Q: The target is an aminoglycoside phosphotransferase domain-containing protein from Bacillota. Its sequence: MPRPYGINEKNEESLSYFQGEVYNYPLPDFMLQDHMIISSAKLLRSFHEVSGMYIDKITNQEKWMLPVIDPIEVMCHGDFAPYNVTIVDGEAFGIIDFDTLHPGPKMWDIAYAVYRWVPFTNPTNPDCCFSLNEQIRKAKLFLDTYGVKFDERELLPQMMTDRLTSLISYMKNQAKNGNEDFQKNIEEGHMDLYINDVQYIGKNERMIIDGVSK

The starting design, a 65-residue minibinder: MRRRRPRLSSRSDPPGAETHEIGGVEIFTALYRRVTLEEVLRNPGNPNLRNVALTPDDLAALLRS

Co-folded model of the target and the binder:
Amino acid sequence: MPRPYGINEKNEESLSYFQGEVYNYPLPDFMLQDHMIISSAKLLRSFHEVSGMYIDKITNQEKWMLPVIDPIEVMCHGDFAPYNVTIVDGEAFGIIDFDTLHPGPKMWDIAYAVYRWVPFTNPTNPDCCFSLNEQIRKAKLFLDTYGVKFDERELLPQMMTDRLTSLISYMKNQAKNGNEDFQKNIEEGHMDLYINDVQYIGKNERMIIDGVSK
Amino acid sequence: MRRRRPRLSSRSDPPGAETHEIGGVEIFTALYRRVTLEEVLRNPGNPNLRNVALTPDDLAALLRS
């Protein structure tokens, strides 16, 4: 009896695949353009619209890699950055790496996204590409595109520094507990970069609030 | 030399991953399987979810169902 092995491959068609490109720092020029801010903000908004439908099913018995952050509004991605988003046809297309999902407010995810996608960094950070005024303009573009209400925007700089402080604590704990990748990153000075960016954002808090709230 | 920023969850690349460099820019490419949010939420710590992607069309399909 012949065996049509092609039928098994038809059954596997439900597993759609695509080739995705992911960029890390330093980001190329096209990743730094305003349309990438728009593209990434739309993608995060869409993710939150869907993930927010699941918050009523949370029981507090779940073991999240990252802490639950009050108020719970959505499932935060927890690491929404260029290295976790595939680019297809010049747009932010696919969200990847879901180990960091955790319940929390939209602004928690938005703050990290602004930090990464602008990027919003101290001039001594090698990832820095723009003046403070340009960083604030791009941050506002992200918030505008996402649809953040103006009365919530004054939270942005404190939310950014809280989010980076959480990253710093996570790196320390992982390295202390034997995670060699984070030990190497700390040795390479990555944690010091985040510490300096916390200070930079804190120093400029008023200017950031004024710029994104207009 | 450029170094990749670590992901919070893991440094492991997906199966079939390739790293390329063009003009000093590191490009990481891999094959990604499309996934639904329900699948992700059912098994968020599953290492086999490292080479999956949640796309806008899949998000929109969840809203219609």

Where does the binder sit?

A: Its N-terminal loop lies against target Y83, D97, Y170 and D127. Its second strand pairs with the target strand from Y17 to Y23, and its two helices cover a largely hydrophobic surface around target F47, V50, Y54 and F98. All structures and binding outcomes here are computed predictions, not assay measurements. Each step is compared with the template, the best design up to that point.

Q: What's the verdict on L37F?

A: Favourable: predicted binding improves, and this becomes the template. In the binder's first helix, leucine rests on target V50, S51 and Y54. Phenylalanine keeps those contacts and also reaches F47 and M75, so the larger ring probably fills this hydrophobic patch better.

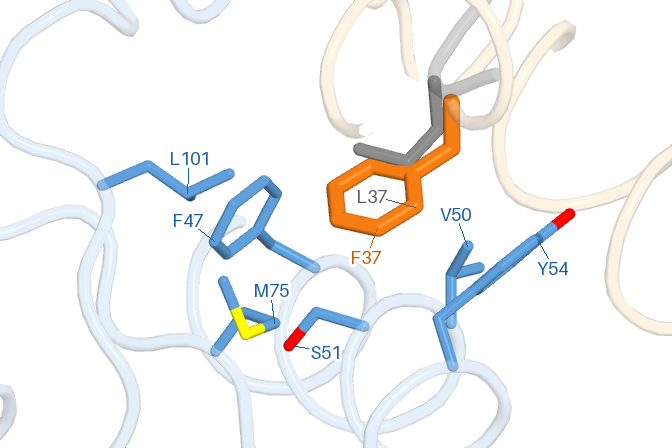
L37F beside target F47, V50, Y54 and M75, with the old side chain gray, the new one orange and target residues blue. Only one of the repeated predictions is pictured each time, with dashes for its possible hydrogen bonds; the description keeps to bonds found in a majority of the models.

Q: Is the I27N+L62M variant a stronger binder than the template?

A: No, it is predicted to be weaker. On the binder's strand, N27 still meets target E21 and Y23, and in the second helix M62 still meets target V50. Elsewhere, binder F37 loses target M75, though binder L49 gains a backbone hydrogen bond to target F98. A polar amide may suit the Y23 ring less than isoleucine does, but either substitution could be responsible.

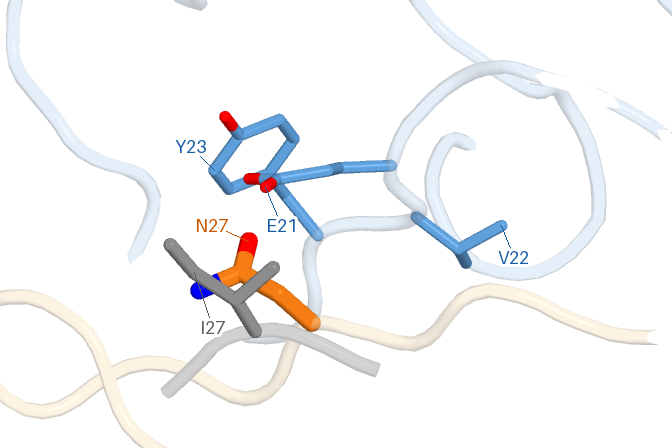
I27N with target E21, V22 and Y23.

Q: Evaluate how R2F+F37E+E38K affects this binder.

A: It probably underperforms the template, and its position on the target becomes uncertain. Binder R2 has no steady contact to lose, whereas E38 hydrogen-bonds to target Y54 and F37 fills the patch beside it. Putting a charge into that hydrophobic patch is a plausible cause, though it is not tested alone.

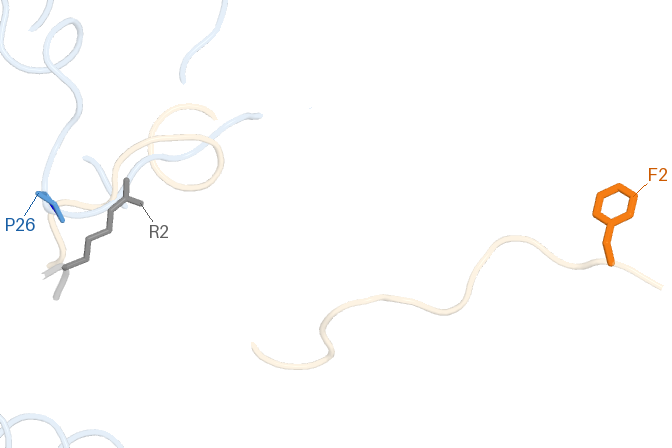
R2F near target P26, with the variant laid onto the earlier pose.

Q: Can the R34Y variant out-bind the template?

A: No, it is predicted to fall far short, with no reliable placement. Just after the binder's strand, R34 hydrogen-bonds to target S16, including backbone to backbone, and lies against F18. Tyrosine could make the same backbone bond, so the slender, flexible arginine side chain seems to matter at this bend.

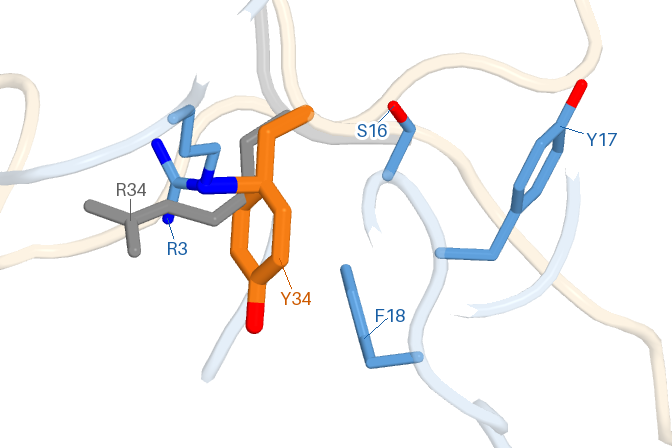
R34Y with target S16, Y17 and F18.

Q: After S10N+A30S+L41F, how well does this binder bind?

A: Probably far less well than before, and no dependable pose emerges. In the template, binder S10 has no lasting contact, A30 pairs its backbone with target G20, and L41 leans on target Y54. Serine might disturb the strand pairing, or phenylalanine might crowd the helix; the effects cannot be separated.

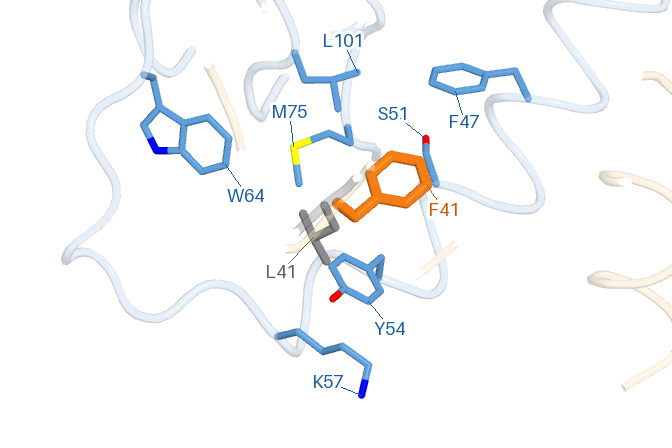
L41F among target Y54, W64, M75 and L101.

Q: What's the verdict on L31M+L59S?

A: Neutral. Predicted binding is about unchanged, so the template stays. On the strand, M31 adds target F18 to leucine's contacts with Y17 and Q19. In the second helix, the smaller S59 keeps target V50 but gives up S46 and F47. A gain may offset a loss, or both may matter little.

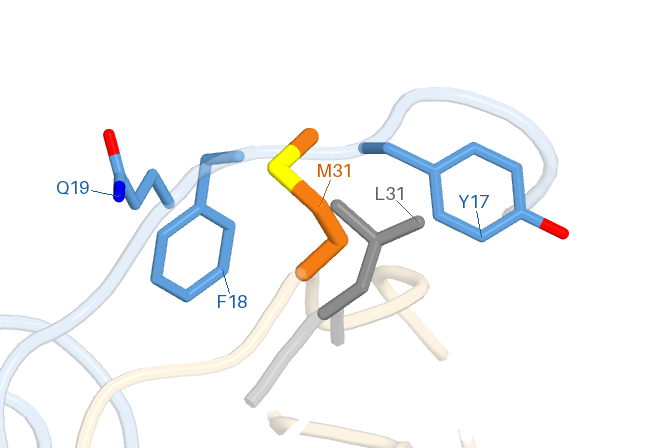
L31M with target Y17, F18 and Q19.

Q: Is the F28T+V40I variant a stronger binder than the template?

A: Yes, it is predicted to be stronger, and both substitutions carry forward. Binder T28 keeps the backbone hydrogen bond to target V22 without phenylalanine's side-chain packing, and I40 touches target F98 as valine does. Binder P6 also picks up target H190. Threonine favours strands and isoleucine adds hydrophobic bulk, so either could help.

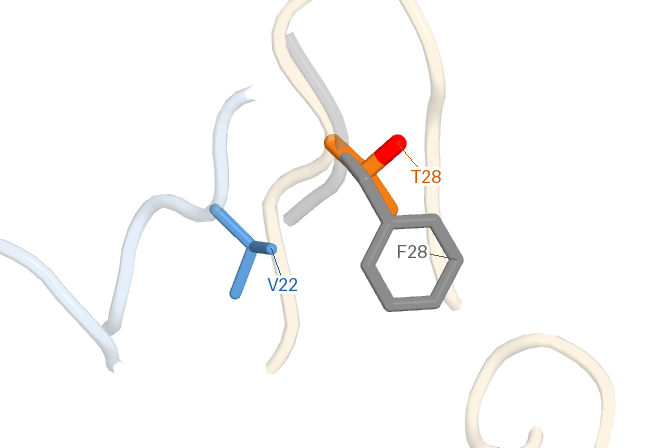
F28T beside target V22.

Q: Evaluate how I40A affects the design.

A: It probably underperforms the template. Alanine in the first helix still touches target F98, but binder F37 loses target L101, while binder L41 gains target M75. A larger side chain at 40 probably covers F98 better and helps seat the helix.

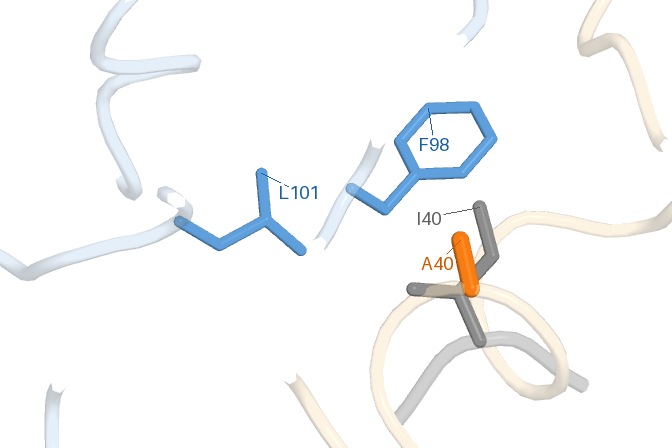
I40A with target F98 and L101.

Q: Can the T28W variant out-bind the template?

A: No, it falls short in the prediction. Tryptophan keeps the backbone bond to target V22 and restores side-chain packing there, and binder T29 gains target Q19. Those added contacts don't explain the decline. With the earlier phenylalanine, this suggests that a large ring is unnecessary at this strand position.

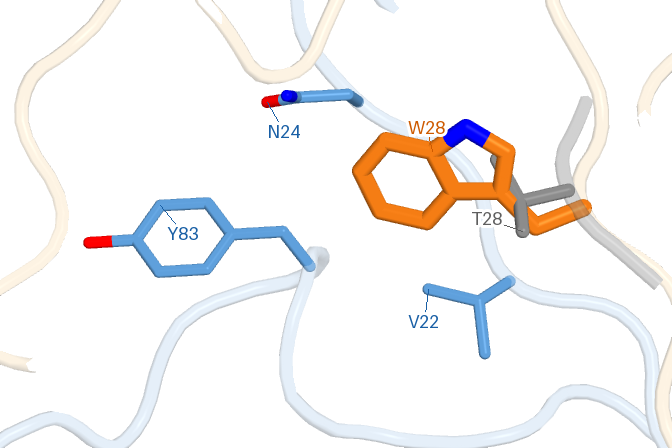
T28W with target V22, N24 and Y83.

Q: After R3V+A53W+L62H, how well does the binder bind?

A: Probably far less well. Binder V3 meets target P126 and H190, where arginine only grazes Y25, and H62 adds target Y54 to V50. In the loop before the second helix, A53 sits against target F18 and G94; tryptophan spreads over F18, G20, T86 and F93, and binder Y32 and T55 lose their packing on F18. It may be crowding those neighbours, though the other substitutions could contribute.

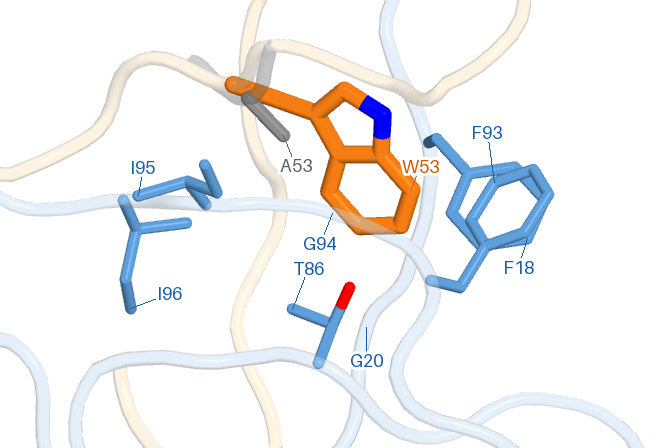
A53W among target F18, G20, T86 and F93.

Q: What's the verdict on R3D+T28D+R33L?

A: Neutral: computed binding is about the same, in a different pose, and the template stays. Binder D3 hydrogen-bonds to target H190 and Y194 and touches N185. On the strand, D28 loses the backbone bond to target V22, and L33 lacks arginine's contact with target Y17. The new polar bonds may compensate for a looser strand.

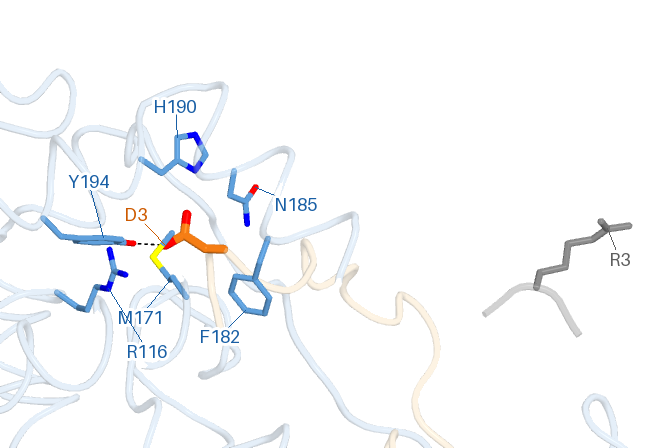
R3D with target N185, H190 and Y194, the old binder laid onto the new pose.

Q: Is the Y32I+R33Y+A53M variant a stronger binder than the template?

A: No, it is predicted to be far weaker. Binder Y32 pairs its backbone with target F18 and packs against F18, G20, T86 and I96. Isoleucine pairs with S16 instead, Y33 moves to target L15, and M53 meets target Q19, G94 and I96. Binder T28 also loses its bond to target V22. The strand appears to slip out of register, though no single substitution can be blamed.

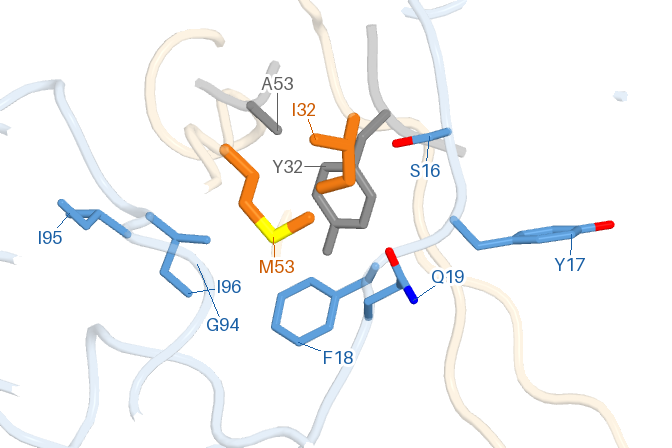
Y32I and A53M with target S16, F18, Q19 and I96, the old binder laid onto the new pose.

Q: Evaluate how Y32V+R34H+L41H affects the design.

A: It probably underperforms the template by a wide margin, with no trustworthy pose. Valine removes the binder's ring beside target F18, and histidines replace the arginine at target S16 and the leucine on target Y54. Any of these could unsettle the interface.

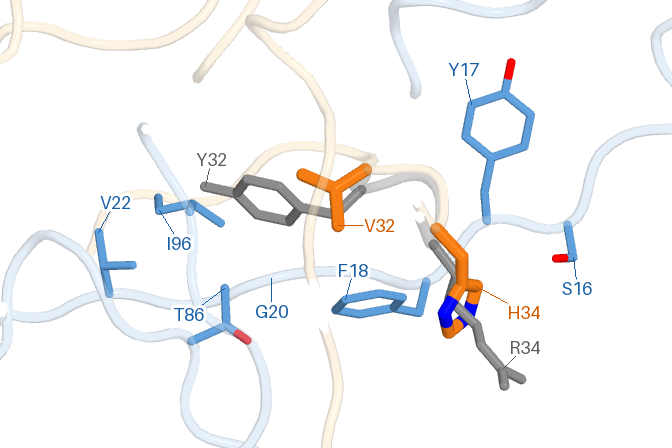
Y32V and R34H with target S16, F18, T86 and I96.

Q: Can the Y32S variant out-bind the template?

A: No, it is predicted to fall far short. Serine only brushes target F18, losing the backbone bond and the packing on G20, T86 and I96. The pose shifts, and binder T28 and T29 let go of target V22 and E21. Since this substitution stands alone, it suggests that the tyrosine side chain anchors the whole strand.

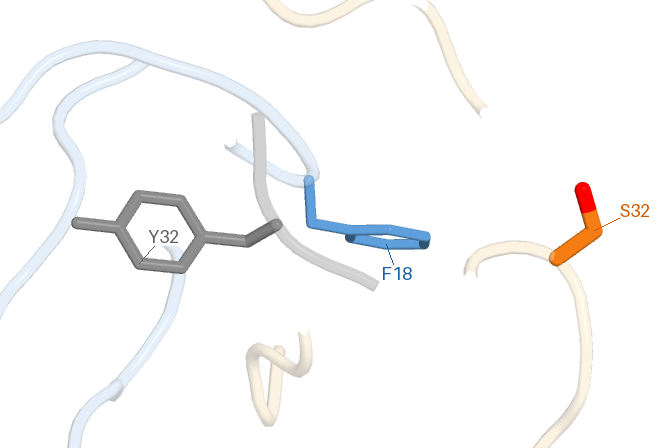
Y32S beside target F18, the old binder laid onto the new pose.

Q: After V25T+I27V+V52A, how well does the binder bind?

A: Probably better than before, so this becomes the template. Binder T25 keeps valine's contacts with target Y23 and P28 and adds a hydrogen bond to the backbone of P26. V27 still meets target E21 and Y23, while A52, in a loop, only skims the target F98 that valine packs against. The new hydrogen bond is a plausible benefit, but it is not isolated.

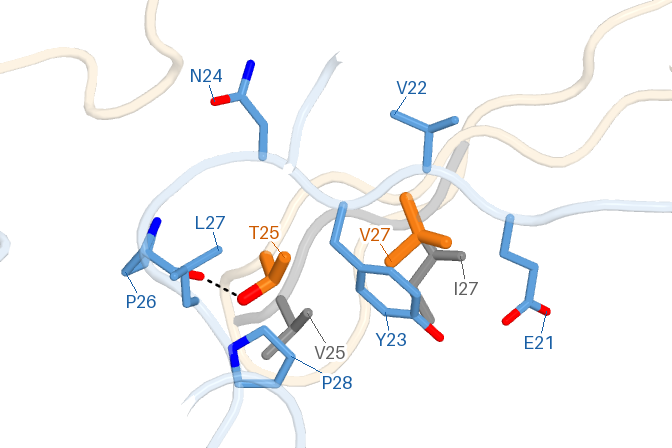
V25T and I27V with target E21, Y23, P26 and P28.

Q: Which design is best overall?

A: The one carrying V25T+I27V+F28T+L37F+V40I+V52A, predicted to bind far better than the start, with a confidently modelled interface.

Its sequence: MRRRRPRLSSRSDPPGAETHEIGGTEVTTALYRRVTFEEILRNPGNPNLRNAALTPDDLAALLRS

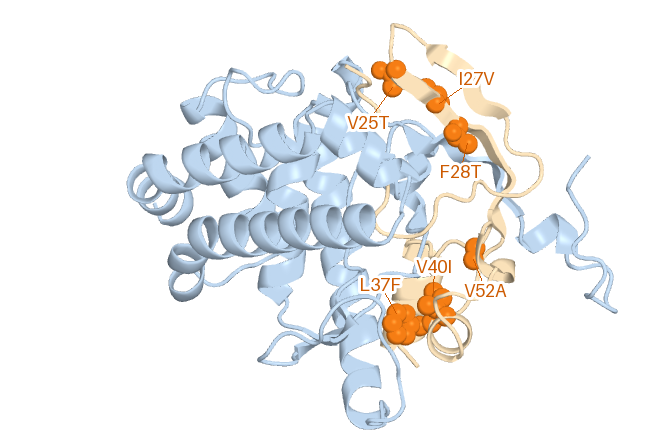
The final complex, target pale blue and binder pale orange, with side chains that differ from the start as orange spheres.

Q: What does this target want from a binder?

A: The predictions favour a strand paired in register with target S16 to N24, held by binder Y32 against target F18, T86 and I96, and followed by R34. They favour hydrophobic bulk in the first helix: phenylalanine at 37, among target F47, V50, Y54 and M75, and isoleucine over alanine at 40, on target F98. Compact, branched side chains at binder 25, 27 and 28 also do well, though they arrive in combinations.

The final model keeps binder R5 and R7 in salt bridges with target D127 and D97, and binder L54 on target F47 and F98, but no step tests these.

The predictions argue against serine at binder 32, tyrosine at 34, tryptophan at 28 and alanine at 40. Less certainly, because they come with other substitutions, they argue against a charge at 37, a ring at 41 and bulk at 53.